# Fitting an antibody to an SRPBCC family protein

A loop aspartate stands out on this target, an SRPBCC family protein from Bacteroidota: it faces both an arginine and a glutamate of the starting antibody's light chain. Nearby lie two methionines and a partly hydrophobic helix.

Target sequence: MKTIKEKISKELDASPDKVWEVISAVGGVDKWFGSMIKSCKVENGKRFCQTADGIDLVEDILEVNHETKTFRFAIPKQDMLPVEDIVEIMVVRDADNGRATVDWSGSFKATEENGKIAKEAFKNLWTMGLEEMENYIQQNL

Starting antibody Fv: VH: QITLKESGPTLVKPTQTLTLTCTFSGFDFSTSFSILSWIRQPPGKALEWLALIDSLDVTDNNPSLKSRLTVTKDTSKNQVVLTMTNMDPVDTATYYCARRRSALAIDYWGQGTLVTVSS VL: DIQMTQSPSSLSTSVGDRVTITCRASQGISNRLAWYQQKPGKAPKLLIYEASSLQSGVASRFSGSGSGTDFTFTISSLQPEDVATYFCQQSYLYQTTFGQGTKLEIK

Predicted complex (target, then binder):
Amino acid sequence: MKTIKEKISKELDASPDKVWEVISAVGGVDKWFGSMIKSCKVENGKRFCQTADGIDLVEDILEVNHETKTFRFAIPKQDMLPVEDIVEIMVVRDADNGRATVDWSGSFKATEENGKIAKEAFKNLWTMGLEEMENYIQQNL
Amino acid sequence: QITLKESGPTLVKPTQTLTLTCTFSGFDFSTSFSILSWIRQPPGKALEWLALIDSLDVTDNNPSLKSRLTVTKDTSKNQVVLTMTNMDPVDTATYYCARRRSALAIDYWGQGTLVTVSS
Amino acid sequence: DIQMTQSPSSLSTSVGDRVTITCRASQGISNRLAWYQQKPGKAPKLLIYEASSLQSGVASRFSGSGSGTDFTFTISSLQPEDVATYFCQQSYLYQTTFGQGTKLEIK
């Protein structure tokens, strides 16, 4: 088992404040990422999500920093991917023309073999998520 | 209710290309964290994993067969397609389409289709 | 890859007996082990996942235990309908592998 890191960056056609409003709400993932998340609740520092196909996820909220626009969470146990110790970070930065760049990164432990496949899965999931977040903001905010 | 069903030819001659289709229902593959796998079982022998494709367009093939296998999906038809080139009598087996979820265990299997490779 | 070695290869016993089947992984796989039942001419059916968790709708006489490399599957009291082949699967890697199976028969 080794620690593996992955990151994407995407410029959204939305302001940093609007993007941060969506992320820092912590809940509402089923509203902006509805293709993959059917329901989402926040209680006592945890986010409880159910995927569109009925898998339960429990996420520990580690940081919501409004000064740095940083959101950090952990997924201590999950059975969808052969990885352990998931920690994810989303950072909103200013980009040109009043737009935002979102950095979505994570670390996890996996075998080298599984890590290659899992890295690609995370990149594709995060890319889809940011595309849907952009669409949600444009249609609703 | 989740179902998977394999379809395609049951008899193939040596050197021909096999194309099998898995048609599934009861879940939306394009919006799930499911992995669809192809697995075969030669008569009286152990199961052998062949390939996977997931909802995020990630694919992987069994290294011993990698150059012979292609897996694609057609989300509009709820289908996953396996193509296997250069068939040989040793490839005679029952071919299964299977869904992997929770703990990467396979929770649903198709009924399987026997493919016989003979001249 | 991870080789799964299953024991015994076949077993013949009486209704009501306790059945024990073992599976050993060639390396540590944590609790990522599943057990399946396959009746002749049928697709496999998932019984146990994550070494010890019972799949919904599966009878409570089936159980599993173990972690790391050594795993055990138990039928507490054999029933006539349990005649089948049983096999383990490591669910630790994307590139999954299976045990060779244990054929279970009734005397």

All structures and binding changes here are computed predictions, not laboratory measurements. Each round modifies the parent sequence, the best design so far. Numbering is sequential along each chain, not by an antibody scheme.

## The loop aspartate and its surroundings

Q: What does heavy-chain Thr31→His + light-chain Arg32→Asn + Tyr94→Leu do? The threonine touches target Ser35, the arginine pairs with Asp79, and the tyrosine meets Pro82, Asn114 and Ile117.

A: Predicted affinity holds steady, and the parent sequence stays. Histidine adds target Met36, leucine keeps Pro82 and Ile117, and the salt bridge disappears, suggesting it is dispensable or compensated.

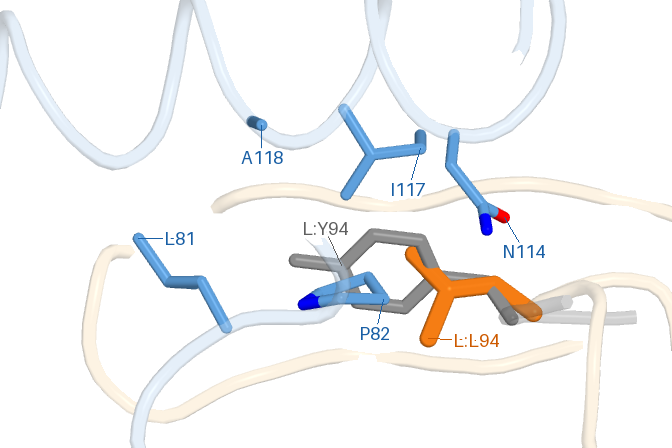
Light-chain Tyr94→Leu, old side chain gray and new orange, with target Pro82, Asn114 and Ile117 in blue. Throughout, dashed lines are the polar contacts of just the one model drawn; the text goes by what most predictions agree on, which may be fewer bonds.

Q: What about heavy-chain Ser34→Arg + light-chain Arg32→Tyr + Tyr92→Trp? The original residues respectively graze target Asp53, pair with Asp79, and contact Thr111 and Asn114.

A: Predicted affinity falls sharply. No reliable pose emerges, so contacts cannot explain why.

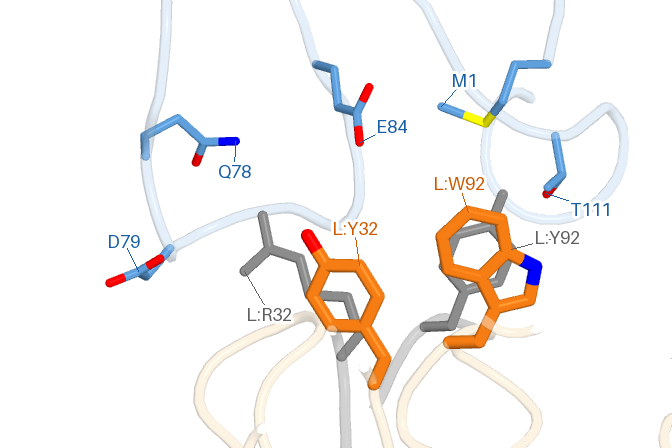
Light-chain Tyr92→Trp + Arg32→Tyr, with target Asp79 and Thr111.

Q: How does heavy-chain Ser34→Val + Leu104→Lys fare? The serine only brushes target Asp53, and the leucine Asp79.

A: The pair is predicted to weaken binding. Lysine rests against target Asp79, while valine finds no lasting partner. Lysine suits an acidic neighbour, so losing the small serine may be the cost.

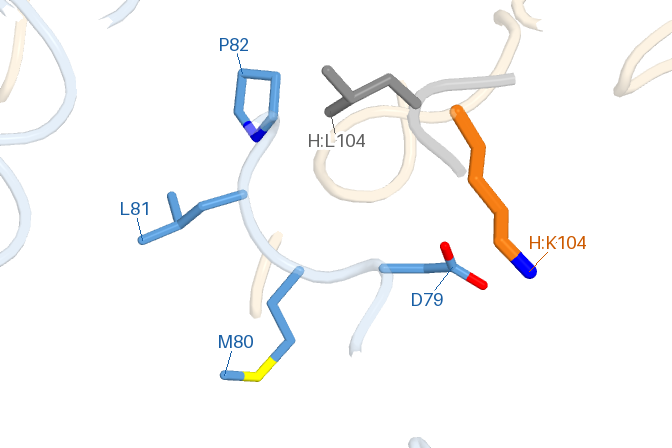
Heavy-chain Leu104→Lys, with target Asp79 and Met80.

## The methionine patch and its rim

Q: What follows from heavy-chain Phe33→Trp + Asp54→Thr? Phenylalanine lies against target Met36, Thr51, Met80 and Leu125, while aspartate skims Ala121.

A: Predicted affinity rises greatly, and this becomes the parent sequence. Tryptophan adds target Ile55 and Leu81, threonine makes no stable contact, and light-chain Arg32 loses its salt bridge. Fuller hydrophobic packing, removal of a charge, or both could be responsible.

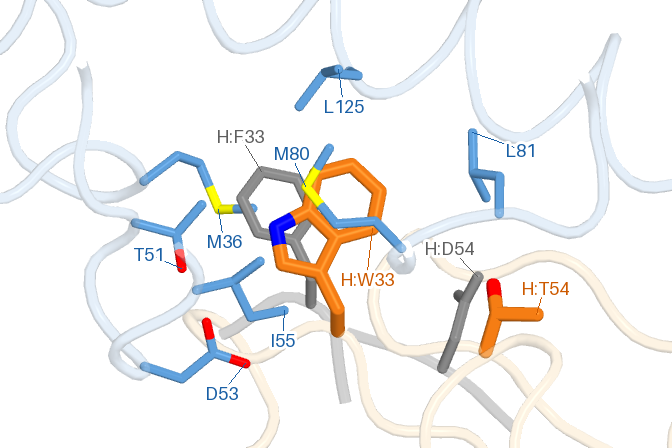
Heavy-chain Phe33→Trp + Asp54→Thr, with target Met36, Ile55, Met80 and Leu81.

Q: And heavy-chain Thr54→Leu + light-chain Tyr94→Trp? Threonine has no regular partner, while tyrosine covers target Pro82, Asn114 and Ile117.

A: Predicted affinity is about the same, so neither is kept. Leucine stays out of contact. Tryptophan adds target Leu81 and a hydrogen bond to the Asn114 backbone, so extra contacts need not bring a gain.

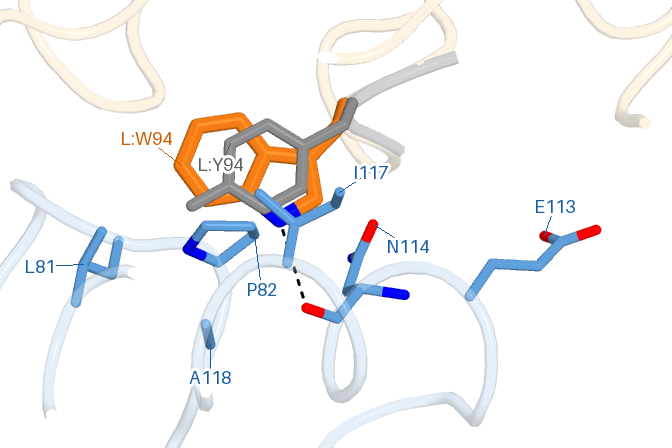
Light-chain Tyr94→Trp, with target Leu81, Pro82 and Asn114.

Q: What happens with heavy-chain Trp33→Met + Ser102→Gly + light-chain Tyr94→Ile? Tryptophan spans the methionine patch, serine hydrogen-bonds to the target's Met80 backbone, and tyrosine sits on Pro82, Asn114 and Ile117.

A: Predicted affinity decreases steeply. Methionine misses target Thr51, Ile55 and Leu125, glycine loses the hydrogen bond, and isoleucine packs less widely. Any of these losses could contribute.

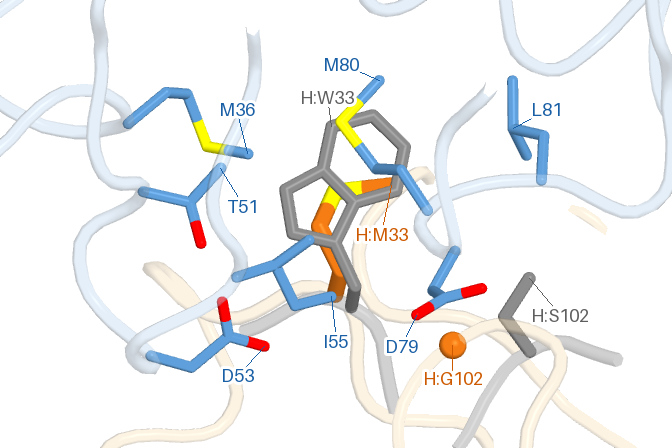
Heavy-chain Trp33→Met + Ser102→Gly, with target Met36, Ile55 and Met80.

Q: What comes of heavy-chain Arg101→Phe + light-chain Tyr92→Asn + Tyr94→Phe? Arginine grazes target Asp53, Ile55 and Asp79, while the tyrosines together cover Pro82, Thr111, Asn114 and Ile117.

A: This round is predicted to weaken binding. The heavy-chain phenylalanine meets target Asp53 and Ile55, the light-chain one adds Leu81, and asparagine loses Thr111. That loss, or removing a positive charge near two aspartates, may outweigh the gains.

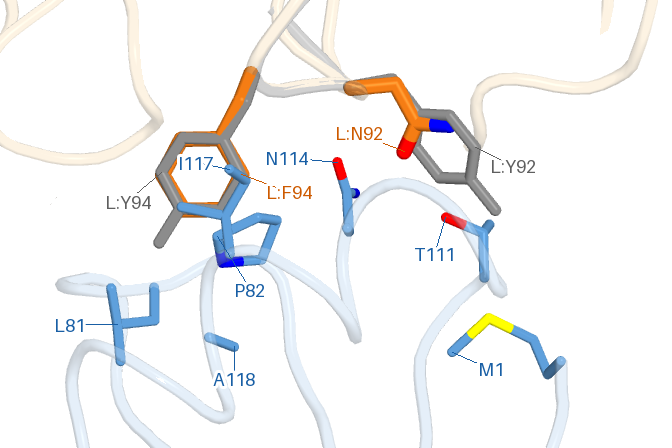
Light-chain Tyr94→Phe + Tyr92→Asn, with target Pro82, Thr111 and Asn114.

Q: How about heavy-chain Asp60→Ser + light-chain Leu93→Asp? The original aspartate touches target Ile117, and the leucine Thr111.

A: Predicted affinity falls a long way. Serine keeps target Ile117, while the new aspartate trades Thr111 packing for a hydrogen bond to Asn114. Placing a charge there may cost more than the bond returns.

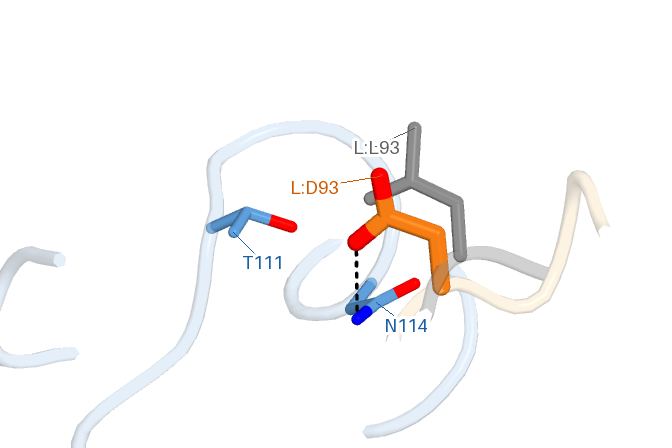
Light-chain Leu93→Asp, with target Thr111 and Asn114.

Q: What is the effect of heavy-chain Ser32→His + light-chain Tyr92→Phe? Serine adjoins target Asp53, and tyrosine contacts Thr111 and Asn114.

A: The pair is predicted to weaken binding greatly. Phenylalanine preserves its contacts and histidine adds target Ala52, but heavy-chain Trp33 loses target Thr51, Ile55 and its backbone bond to Asp53. Histidine may be displacing its neighbour.

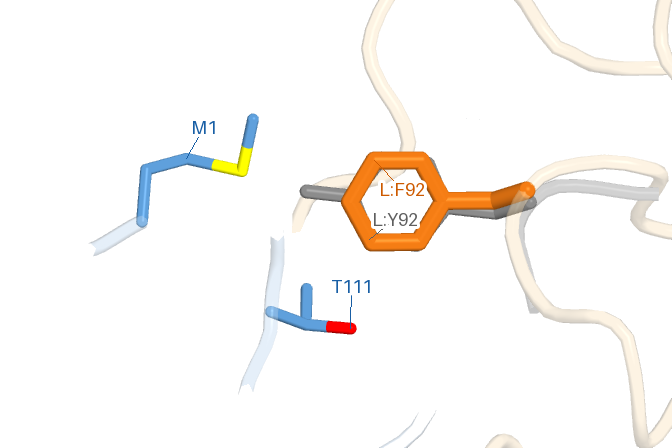
Light-chain Tyr92→Phe, with target Met1 and Thr111.

Q: Where does heavy-chain Trp33→Phe + light-chain Tyr94→Phe lead? Tryptophan covers the methionine patch, and tyrosine the target's Pro82, Asn114 and Ile117.

A: Predicted affinity hardly moves, and the parent sequence stays. The heavy-chain ring gives up target Ile55 and Leu81, the light-chain ring picks up Leu81, and light-chain Arg32 regains its salt bridge. These shifts may balance out.

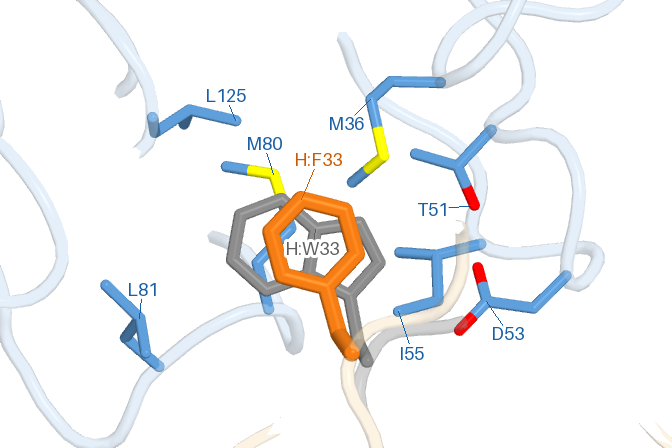
Heavy-chain Trp33→Phe, with target Met36, Ile55, Met80 and Leu81.

## The acidic loops and the helix

Q: What does heavy-chain Ser102→Thr + Leu104→Lys + light-chain Thr96→Val do? Only the serine has a consistent partner, target Met80.

A: Predicted affinity increases, and all three replacements carry forward. The new threonine keeps the hydrogen bond to target Met80 and adds Leu81 and Pro82, lysine pairs with Asp79, and valine makes no lasting contact. Heavy-chain Asp60 and Arg101 gain salt bridges to target Lys116 and Asp53, though heavy-chain Trp33 loses some contacts. Packing and charge pairing plausibly both help.

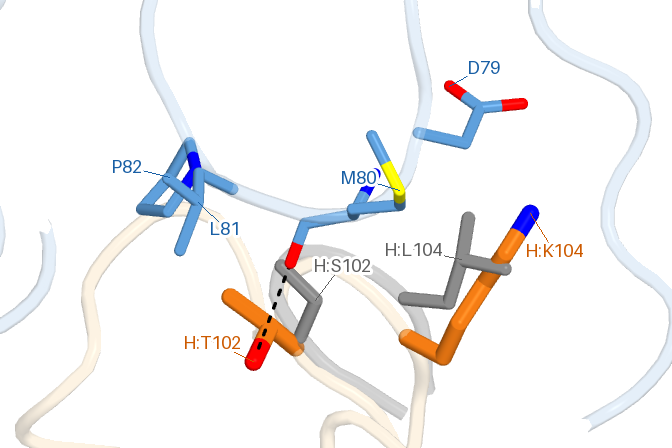
Heavy-chain Ser102→Thr + Leu104→Lys, with target Asp79, Met80, Leu81 and Pro82.

Q: And heavy-chain Ile35→Thr + Asp57→Asn? Isoleucine has no regular target contact, and aspartate just reaches target Asn124.

A: The pair is predicted to strengthen binding and joins the parent sequence. Neither residue gains contacts. Heavy-chain Ala103 forms a backbone bond with target Asp79, while heavy-chain Lys104 loses its salt bridge and Thr102 its added packing. The contacts leave the gain unexplained.

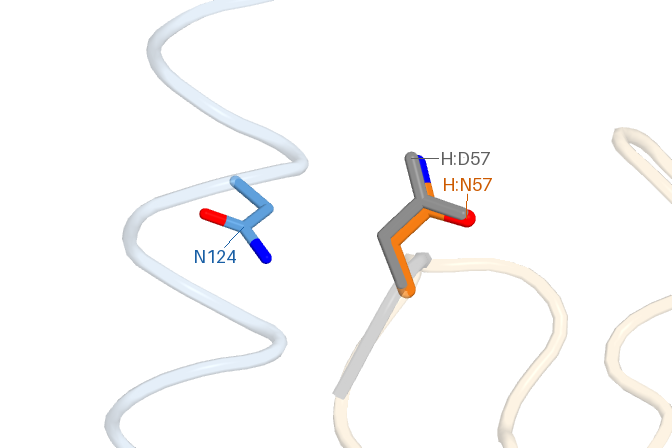
Heavy-chain Asp57→Asn, with target Asn124.

Q: How does heavy-chain Asp60→Phe + light-chain Leu93→Ser fare? Aspartate pairs with target Lys116 and touches Ile117, while leucine lies along Thr111, Glu113 and Asn114.

A: Predicted affinity decreases sharply. Phenylalanine meets target Glu113 and Ile117, and serine hydrogen-bonds to Glu113. The salt bridges to target Lys116 and Asp53 vanish along with leucine's packing, which probably accounts for the drop.

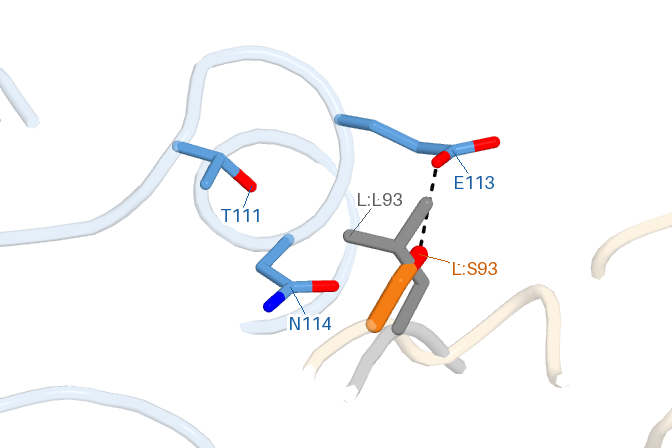
Light-chain Leu93→Ser, with target Thr111, Glu113 and Asn114.

Q: What about heavy-chain Ser32→Arg + Val58→Ile? Serine brushes target Asp53, and valine sits on Ile117, Glu120 and Ala121.

A: Predicted affinity falls steeply. The new arginine lies against target Asp53, which loses its salt bridge to heavy-chain Arg101, and isoleucine loses target Ile117. Extra bulk may disturb the fit at either site.

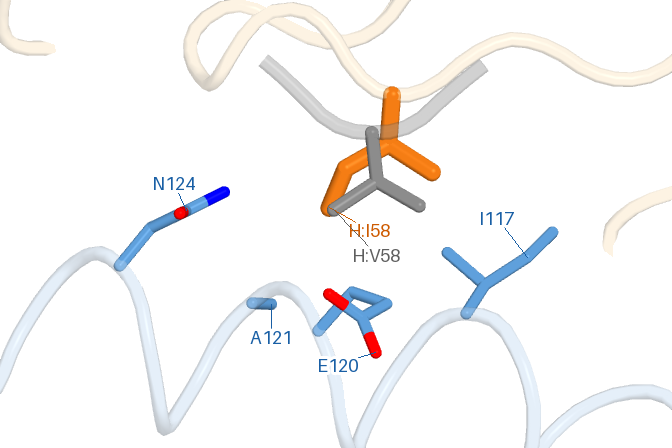
Heavy-chain Val58→Ile, with target Ile117, Glu120 and Ala121.

Q: What follows from heavy-chain Ala103→Ser + light-chain Tyr92→Leu + Tyr94→Arg? Alanine contacts target Asp79 and Pro82, while the tyrosines pack around Asn114 and bond to it through their backbones.

A: This round is predicted to weaken binding severely. The complex is too uncertain to assign contacts or a cause.

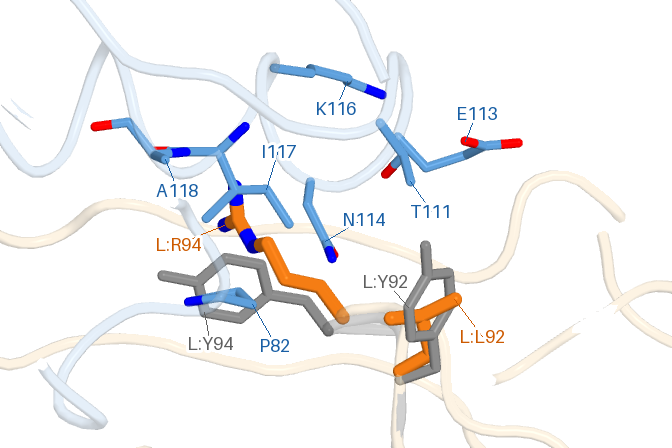
Light-chain Tyr94→Arg + Tyr92→Leu overlaid on the parent's pose, with target Pro82, Thr111 and Asn114.

## Around target Met36

Q: What happens with heavy-chain Ser30→Asn + Trp33→Leu? Serine skims target Met36, and tryptophan covers Met36, Ile55, Met80, Leu81 and Leu125.

A: Predicted affinity decreases. Asparagine remains peripheral, and leucine reaches only the two methionines, probably being too small for the patch.

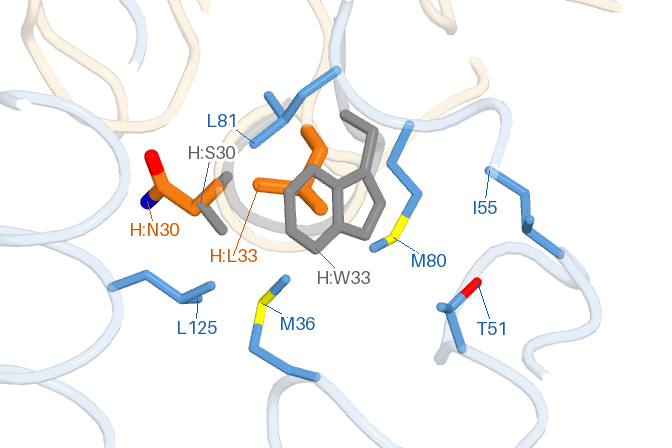
Heavy-chain Trp33→Leu + Ser30→Asn, with target Met36, Met80 and Leu125.

Q: What comes of heavy-chain Thr31→Val + Trp33→Arg? Threonine touches target Met36, part of the patch that tryptophan covers.

A: Predicted affinity falls. Valine shifts to target Ser35 and Ala52. Arginine makes a backbone bond to target Asp53 but packs only against the methionines, and its charge likely suits this greasy surface poorly.

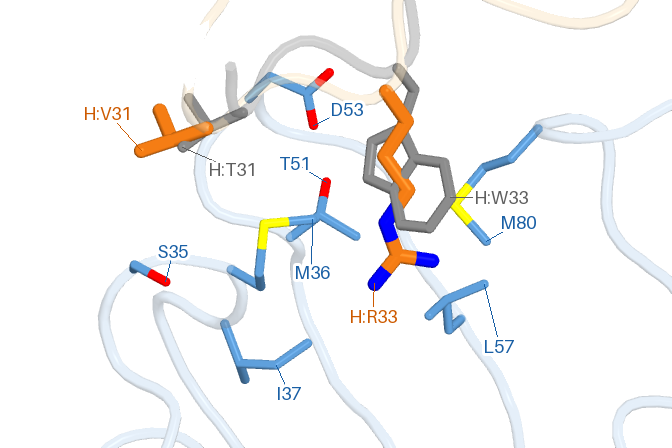
Heavy-chain Trp33→Arg + Thr31→Val, with target Ser35, Met36, Asp53 and Met80.

## The whole interface

The best design carries heavy-chain Phe33→Trp + Ile35→Thr + Asp54→Thr + Asp57→Asn + Ser102→Thr + Leu104→Lys + light-chain Thr96→Val. Its interface is confidently modelled, and its predicted affinity is far above that of the start.

Final sequence: VH: QITLKESGPTLVKPTQTLTLTCTFSGFDFSTSWSTLSWIRQPPGKALEWLALITSLNVTDNNPSLKSRLTVTKDTSKNQVVLTMTNMDPVDTATYYCARRRTAKAIDYWGQGTLVTVSS VL: DIQMTQSPSSLSTSVGDRVTITCRASQGISNRLAWYQQKPGKAPKLLIYEASSLQSGVASRFSGSGSGTDFTFTISSLQPEDVATYFCQQSYLYQVTFGQGTKLEIK

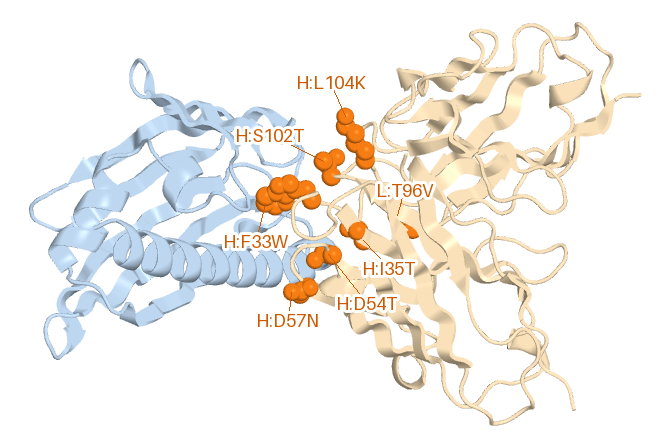
The final complex, target pale blue and antibody pale orange, with side chains that differ from the start as orange spheres.

The predictions favor an aromatic ring at heavy-chain position 33 over the methionine patch, with hydrophobic heavy-chain Leu56 and Val58 along the helix. Charged heavy-chain Asp60 and Arg101 complement target Lys116 and Asp53, while a small hydroxyl side chain at heavy-chain 102 suits the target's Met80 backbone. Light-chain Tyr92 and Leu93 cover target Thr111, and light-chain 94 appears to accept an aromatic residue or leucine.

Because the replacements came in groups, these preferences are inferences. The predictions argue against enlarging heavy-chain Ser32 or Ser34, removing the ring at heavy-chain 33, replacing heavy-chain Asp60 or light-chain Tyr92, and making light-chain 93 polar.